# Shaping a nanobody against ribonuclease VapC9

An isoleucine projects from a helix of ribonuclease VapC9, from Candidatus Micrarchaeota, and the starting nanobody gathers its CDR2 and CDR3 side chains around it. The structures and binding outcomes described here all come from computation, and none has been measured.

Target sequence: MPPRPVILDTNFLLIPFQFKIDIFRELEYLIEVSHSYVISSKTIKELQKLGKLIGKNGMAARLALKLVIANEKKIETVESQEYVDDWIVDYAQKNNAIVCTNDSELRKRLRRLDIKVITMKSKSKLGYV

Starting nanobody: QVQLVESGGGSVQAGGSLRLSCAASGYISDDGAMAWFRQAPGKGDERVAVILTYFGITNYADSVKGRFTISQDNAKNTVYLQMNSLKPEDTALYYCASTDMWGSKRAPYNWGQGTQVTVSS

Backbone model:
């Protein structure tokens, strides 16, 4: 069976800097099925744009870029359409994906469609919604 | 369309060092990356180093980590590979590559012709 896709959005990729959580280690613990990671090409471009900023937001994005390239064997970058949230919903429905996001509006959309979501549960913990 | 020209290859004894250069003609976007690949006789291609050109963020193959360093000189539009503590296993054709979308699983779209590195024991 193919590995289950796990989508990482921009805000989720900023967690390692913001909260000092090894998100890949935590996701390997939480996700009990064979899986692989998926990132939208627009998420990569958003991280690159954020990475050019001065201050903590820029630092968070630059760390995220370092983590993405360091884990590229486990991550597929998929060319996505203009609205990243719409792409996330469509891709997750078609591929039975798990979505990692802290965005409350996206989470509401995903829950209405019975799509599994992982989010931050506290300053130190990830979990299913 | 980017053209890439490698230089700096040659023969060296084990434990020695070499510095490879890759001069790029044309523009690599802010989203671009440069990489060094090698092909040893009878082996497939191995990407040994990559640099995200705008940010200077790098990554290395486990086989060369700690011995090789990728760097760039933006003023000369050139990328380097400093190879230290060379081993006979490092003997290969080394070539650089560029891409505008570094996150893709596909091989980089633009290739240089390569420069030979030979490490004798």
């Amino acid at each position: 069976m193919p590995p289950r896709p796990v989508i990482l959005d921009t805000n989720f990729l900023l967690i390692p800097f913001q909260f000092k959580i090894d998100i890949f280690r935590e996701l390997e613990y939480l996700i009990e099925v064979s899986h692989s990671y998926v990132i939208s090409s627009k998420t990569i471009k958003e991280l690159q744009k954020l990475g050019k900023l001065i201050g903590k937001n820029g630092m968070a994005a630059r760390l995220a870029l370092k983590l993405v390239i360091a884990n590229e064997k486990k991550i597929e970058t998929v060319e996505s359409q203009e609205y990243v949230d719409d792409w996330i919903v469509d891709y997750a429905q078609k591929n039975n994906a798990i979505v990692c996001t802290n965005d409350s509006e996206l989470r509401k959309r995903l829950r209405r469609l019975d799509i599994k979501v992982i989010t931050m549960k506290s300053k130190s913990k990830l979990g299913y919604v | 369309q980017v053209q890439l020209v490698e230089s700096g290859g040659g023969s060296v004894q084990a434990g020695g060092s070499l510095r490879l250069s890759c001069a790029a003609s044309g523009y690599i976007s802010d989203d671009g990356a440069m990489a060094w690949f090698r092909q040893a006789p009878g082996k497939g291609d191995e990407r040994v180093a990559v640099i995200l050109t705008y940010f200077g963020i790098t990554n290395y193959a486990d086989s060369v980590k700690g011995r090789f360093t990728i760097s760039q000189d933006n003023a000369k539009n050139t990328v380097y590979l400093q190879m230290n503590s060379l081993k006979p296993e490092d003997t290969a054709l080394y070539y650089c590559a560029s891409t505008d979308m570094w996150g893709s699983k596909r091989a980089p779209y633009n290739w240089g012709q390569g420069t030979q590195v030979t490490v004798s024991s």

Numbering runs sequentially along each chain, without an antibody scheme. That isoleucine is target Ile69, which forms a hydrophobic patch with Ile44, Leu65 and Val68. The site also offers basic residues, including Lys45 and Lys52, and acidic ones, Glu72, Glu76 and Glu79. Every mutation is in the nanobody, and each variant is compared with the parent sequence, meaning the best design so far.

## 1. F55N

Phe55 in CDR2 lies against target Gln48, Gly51, Lys52, Arg62 and Leu65. With asparagine there, the nanobody is far less likely to bind, by the model. No reliable binding arrangement emerges, probably because a small polar amide cannot cover the surface that the ring buries.

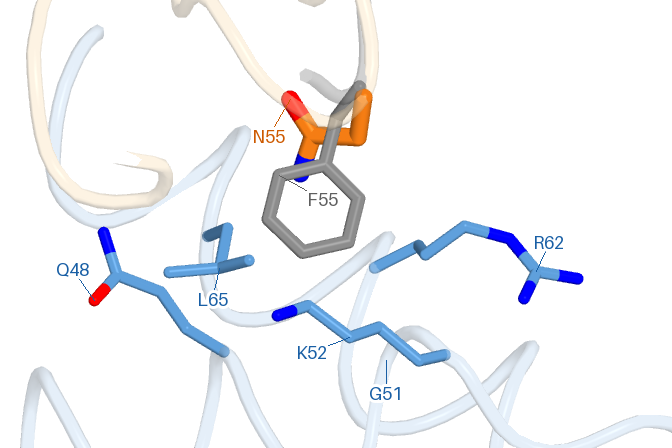
F55N is laid onto the parent's pose, with the old side chain gray, the new one orange, and target Gln48, Gly51, Lys52, Arg62 and Leu65 blue. These views use one predicted model apiece and draw its polar contacts as dashes; the description keeps to bonds found in a majority of the models.

## 2. G103Q

Gly103 in CDR3 hydrogen-bonds through its backbone to target Thr77. The model finds the glutamine variant much less likely to bind and cannot place it with confidence. The loop may need glycine's backbone freedom, or may lack room for a long side chain.

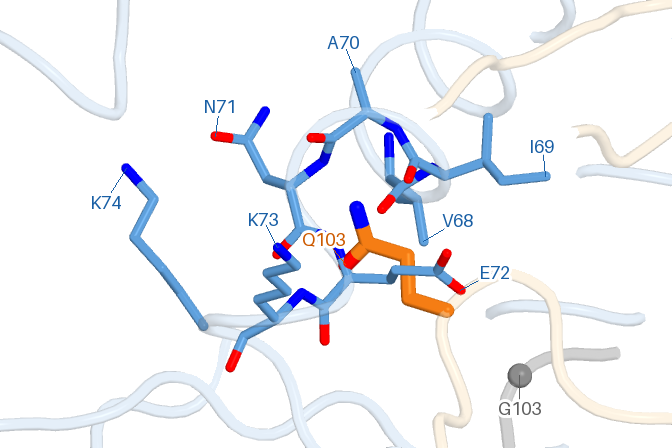
G103Q is overlaid on the parent's pose, with target residues Val68 through Lys74.

## 3. G103E

The same glycine, with its backbone bond to target Thr77, now becomes glutamate. Predicted binding is again far less likely, and the complex is poorly defined. Since neutral and charged replacements fare alike, size or backbone geometry seems a better explanation than charge.

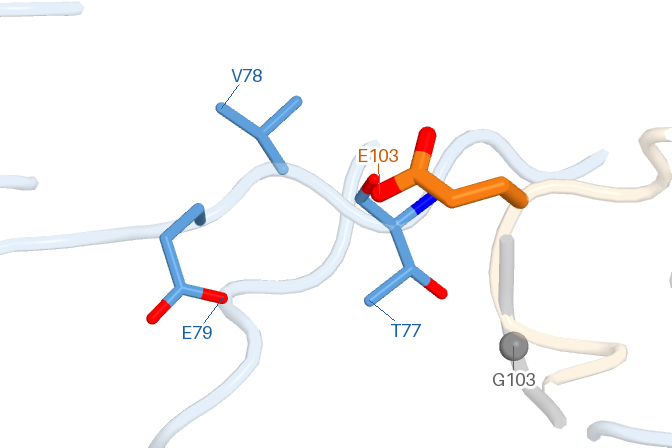
G103E is overlaid on the parent's pose, with target Thr77, Val78 and Glu79.

## 4. M101E

Met101 in CDR3 only grazes target Ser41 and Glu79. Glutamate here makes the nanobody more likely to bind, by the model, and M101E joins the parent sequence.

Glu101 forms a salt bridge with target Lys45. Elsewhere, binder Asp62 pairs with target Lys73 and binder Ser104 hydrogen-bonds to target Glu79, while binder Trp102 leaves target Leu65. The gain plausibly comes from giving an underused position a complementary charge, perhaps helped by these wider adjustments.

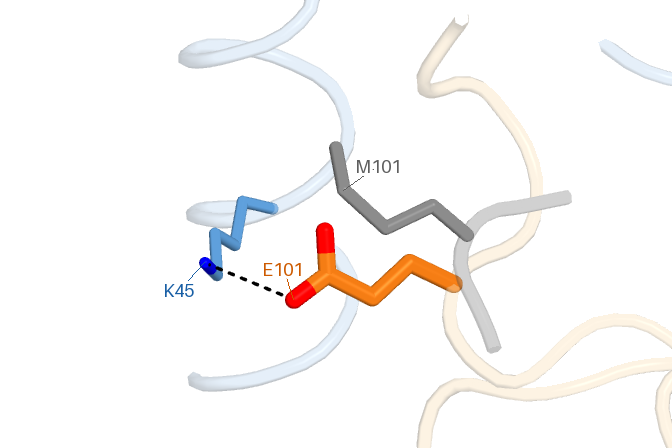
M101E is shown with target Lys45, the old binder laid onto the new pose.

## 5. D31H

Asp31 in CDR1 makes a salt bridge with target Lys52 and rests against Gln48, to which its backbone also hydrogen-bonds. The histidine variant comes out of the model more likely to bind, so D31H is carried forward alongside M101E.

His31 gives up the salt bridge, keeps the contacts with target Gln48 and adds a side-chain hydrogen bond to it. Binder Asp30 now leans on target Lys52. A largely neutral ring may suit this helix face better, while the neighbouring aspartate attends to the lysine.

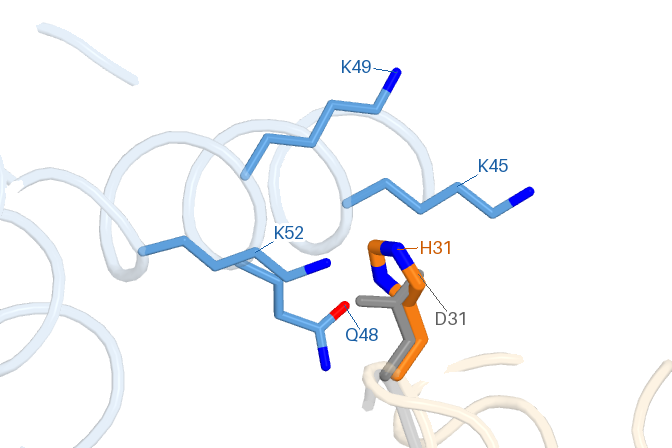
D31H is shown with target Lys45, Gln48, Lys49 and Lys52.

## 6. K105E

Lys105 in CDR3 forms a salt bridge with target Glu76, and its backbone hydrogen-bonds to Glu79. Reversing the charge leaves the nanobody less likely to bind, by the model. Glu105 keeps the backbone bond and touches target Glu79, but the salt bridge is gone, and the surrounding glutamates probably repel the new carboxylate.

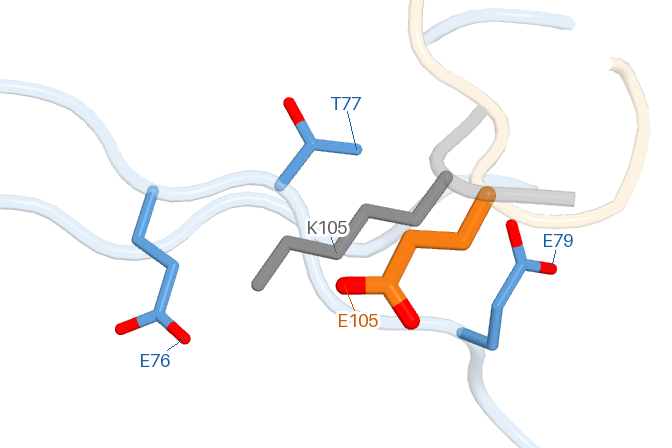
K105E appears beside target Glu76, Thr77 and Glu79.

## 7. K105D

Aspartate now replaces Lys105, the partner of target Glu76 and Glu79. This variant is also predicted to be less likely to bind than the parent sequence. The backbone bond survives, but Asp105 holds its negative charge close to target Glu79, which supports repulsion as the cause.

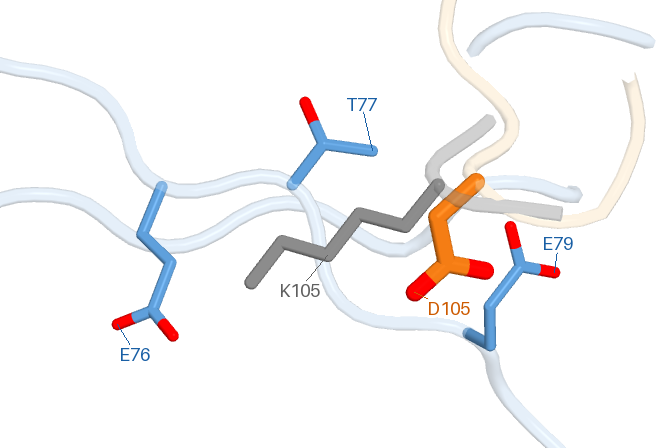
K105D is drawn with target Glu76, Thr77 and Glu79.

## 8. A33T

Ala33 in CDR1 has no lasting contact with the target. With threonine, binding becomes far less likely in the model.

Thr33 does not engage the target either. However, binder Asp30 loses its packing against target Lys52, and binder His31 loses its packing and side-chain bond with target Gln48, although binder Trp102 regains target Leu65. The branched side chain may displace CDR1 from within.

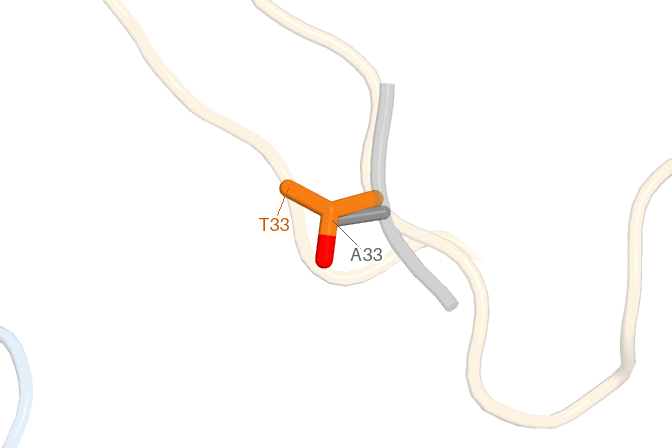
A33T is shown with no target residue near enough to draw.

## 9. F55D

Phe55, whose ring spans the target surface from Gln48 and Lys52 to Arg62 and Leu65, becomes aspartate. The model judges this variant much less likely to bind and gives no trustworthy placement. Even with basic target residues nearby, a carboxylate apparently cannot replace broad nonpolar contact, in keeping with the asparagine result.

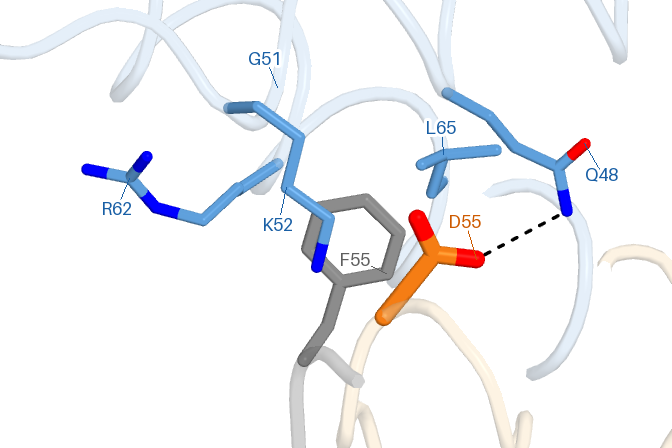
F55D is shown with target Gln48, Gly51, Lys52, Arg62 and Leu65.

## 10. I57P

Ile57 in CDR2 sits against target Leu65 and Lys66. Proline makes the nanobody far less likely to bind, by the model.

Pro57 touches the same residues, and binder Asn59 gains a hydrogen bond to target Glu72. Yet binder Phe55 parts from target Lys52, and binder His31 loses its side-chain bond to target Gln48. Proline restricts the backbone and lacks an amide hydrogen, so it may distort CDR2.

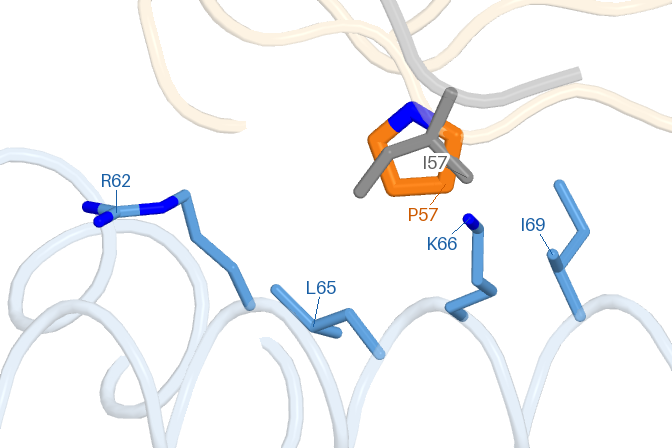
I57P appears with target Arg62, Leu65, Lys66 and Ile69.

## 11. K105S

Serine takes the place of Lys105, which pairs with target Glu76 and bonds through its backbone to Glu79. By the model, the variant is about as likely to bind as the parent sequence, which stays unchanged.

Ser105 keeps the backbone bond and adds a side-chain hydrogen bond to target Glu79. The salt bridge therefore looks replaceable, and the acidic variants probably suffer mainly from their negative charge.

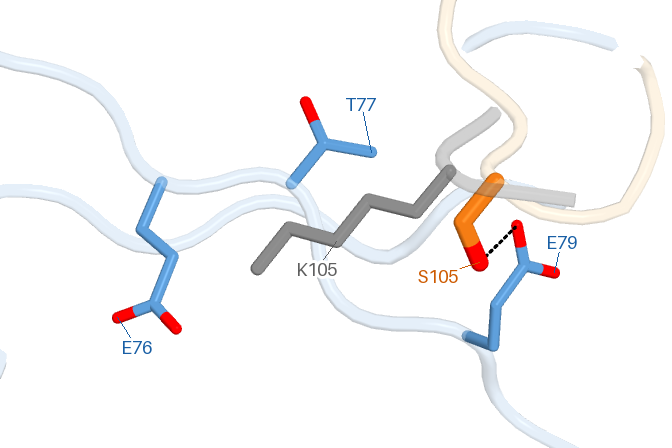
K105S is shown beside target Glu76, Thr77 and Glu79.

## 12. I57V

Valine shortens Ile57, the neighbour of target Leu65 and Lys66, by one carbon. The computed result is a nanobody less likely to bind. Val57 still meets target Lys66 but no longer reaches Leu65, suggesting that isoleucine's extra length provides useful hydrophobic contact.

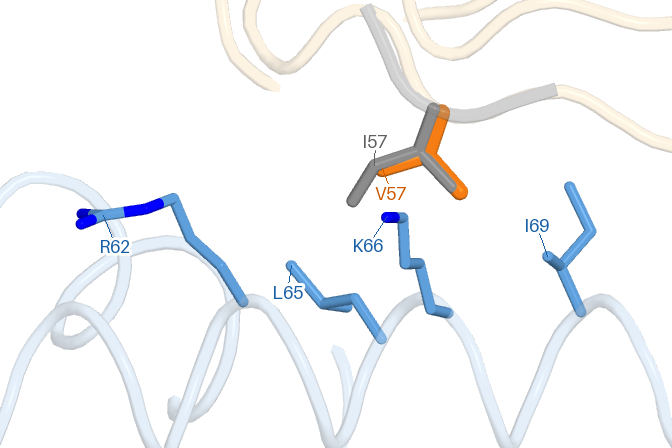
I57V is drawn with target Arg62, Leu65, Lys66 and Ile69.

## 13. N59Y

Asn59 in CDR2 touches target Ile69 and hydrogen-bonds to its backbone. The tyrosine variant is less likely to bind, according to the model.

Tyr59 contacts target Ile69 and Ala70, with its hydrogen bond going to the Ala70 backbone. Binder His31 also picks up target Lys45, and binder Lys105 settles against target Glu79. These added contacts do not explain the decline, though the bulky ring may fit awkwardly.

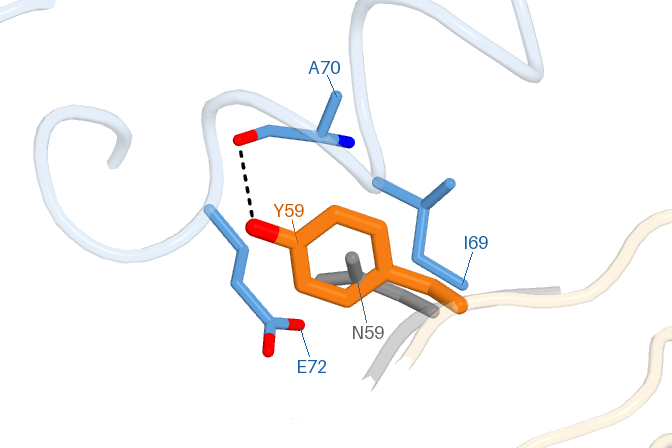
N59Y appears with target Ile69, Ala70 and Glu72.

## 14. H31W

His31 rests on target Gln48 and hydrogen-bonds to it through both backbone and side chain. Tryptophan leaves predicted binding about equally likely, and the parent sequence keeps histidine.

Trp31 retains the backbone bond and spreads across target Lys45, Gln48, Lys49 and Lys52. Its broader contact may offset the lost side-chain bond, so that either ring serves.

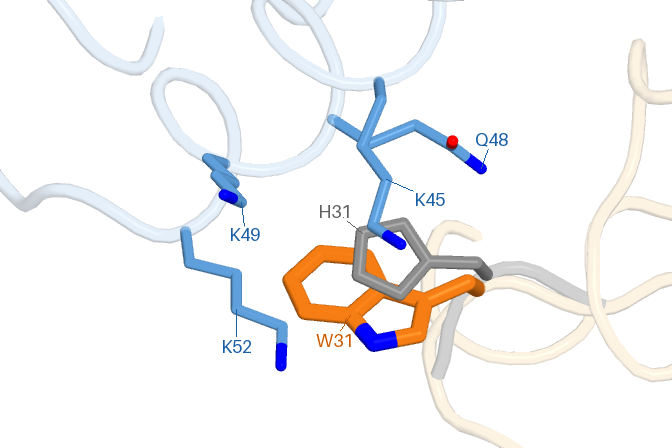
H31W is shown with target Lys45, Gln48, Lys49 and Lys52.

## 15. V50H

Val50 in CDR2 is among the side chains surrounding target Ile69. With histidine there, the model rates the nanobody far less likely to bind.

His50 still touches the isoleucine, but binder Asp30 no longer lies against target Lys52, and binder His31 loses its side-chain bond to target Gln48. A rigid, polar ring in this hydrophobic cluster may shift how the nanobody sits.

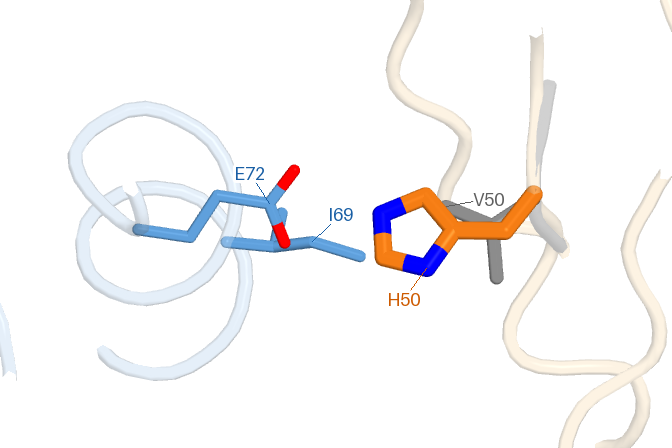
V50H is drawn beside target Ile69 and Glu72.

## 16. L52F

Leu52 in CDR2 also contacts target Ile69. Enlarging it to phenylalanine makes binding much less likely, by the model.

Phe52 keeps that contact, and binder Ile57 now reaches target Ile69 while binder Val50 loses it. Binder Asn59 gains a hydrogen bond to target Glu72. The reshuffling suggests crowding, though the contacts alone hardly account for so large a drop.

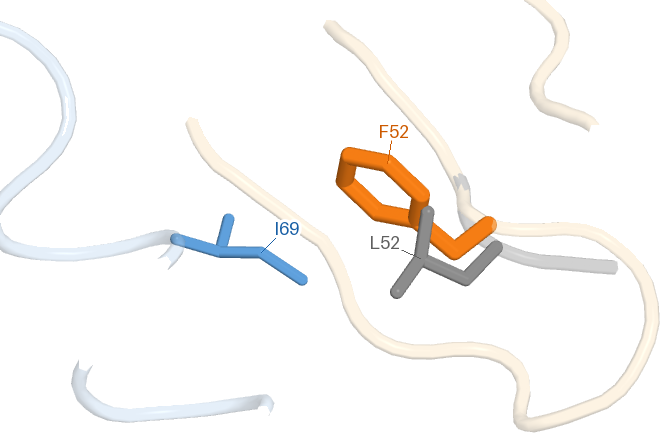
L52F is shown with target Ile69.

## 17. V50L

Leucine replaces Val50, beside target Ile69. The model sees little difference in how likely the nanobody is to bind, and valine stays.

Leu50 only brushes target Ile69, binder Ile57 comes into contact with that residue, and binder Asn59 loses its bond to the Ile69 backbone. The cluster seems to accommodate a flexible aliphatic side chain more easily than histidine.

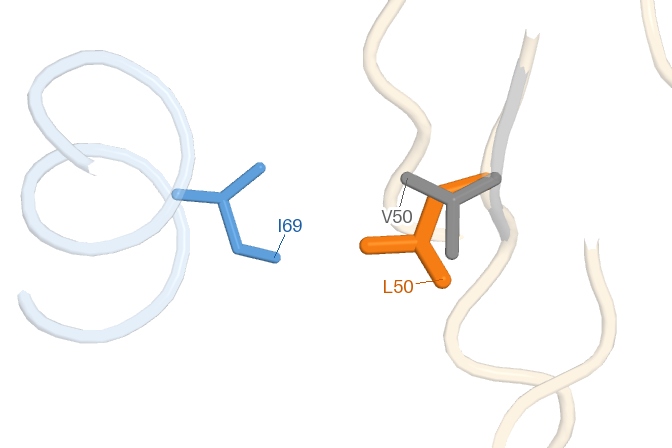
V50L appears next to target Ile69.

## The resulting design

The best design carries M101E and D31H. By the model, it is far more likely to bind than the starting nanobody, and its interface is predicted with confidence.

Final nanobody: QVQLVESGGGSVQAGGSLRLSCAASGYISDHGAMAWFRQAPGKGDERVAVILTYFGITNYADSVKGRFTISQDNAKNTVYLQMNSLKPEDTALYYCASTDEWGSKRAPYNWGQGTQVTVSS

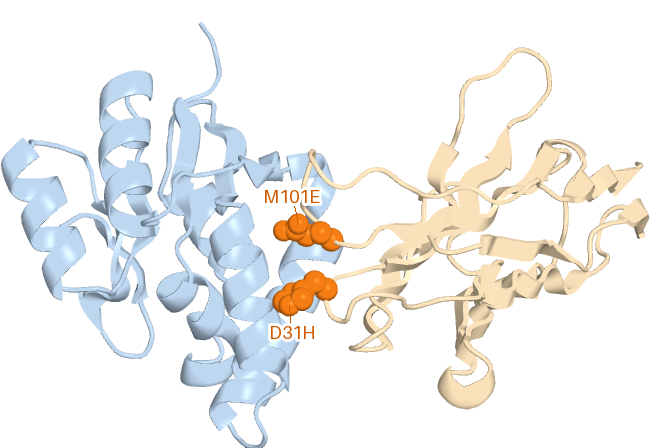
The whole final complex shows the target in pale blue and the binder in pale orange, with the M101E and D31H side chains as orange spheres.

## What this target wants from a binder

The predictions favor a closely fitted hydrophobic centre. Target Ile69 is surrounded by binder Val50, Leu52, Asn59 and Trp102, although the tryptophan is untested by mutation. Position 50 accepts valine or leucine, while Phe55 and the full length of Ile57 cover target Leu65.

Around that centre, the predictions favor complementary polar chemistry: glutamate at binder position 101 facing target Lys45, histidine or tryptophan at 31 against target Gln48, and lysine or serine at 105 near target Glu76 and Glu79. Binder Asp30, Arg47 and Asp62, also untested, make modelled salt bridges with target Lys52, Glu72 and Lys73, respectively.

In the binder, the model disfavors small polar residues at 55, acids at 105, and the rings tried at 50, 52 and 59. It also disfavors mutations likely to disturb loop shape, namely threonine for Ala33, proline for Ile57, and glutamine or glutamate for Gly103.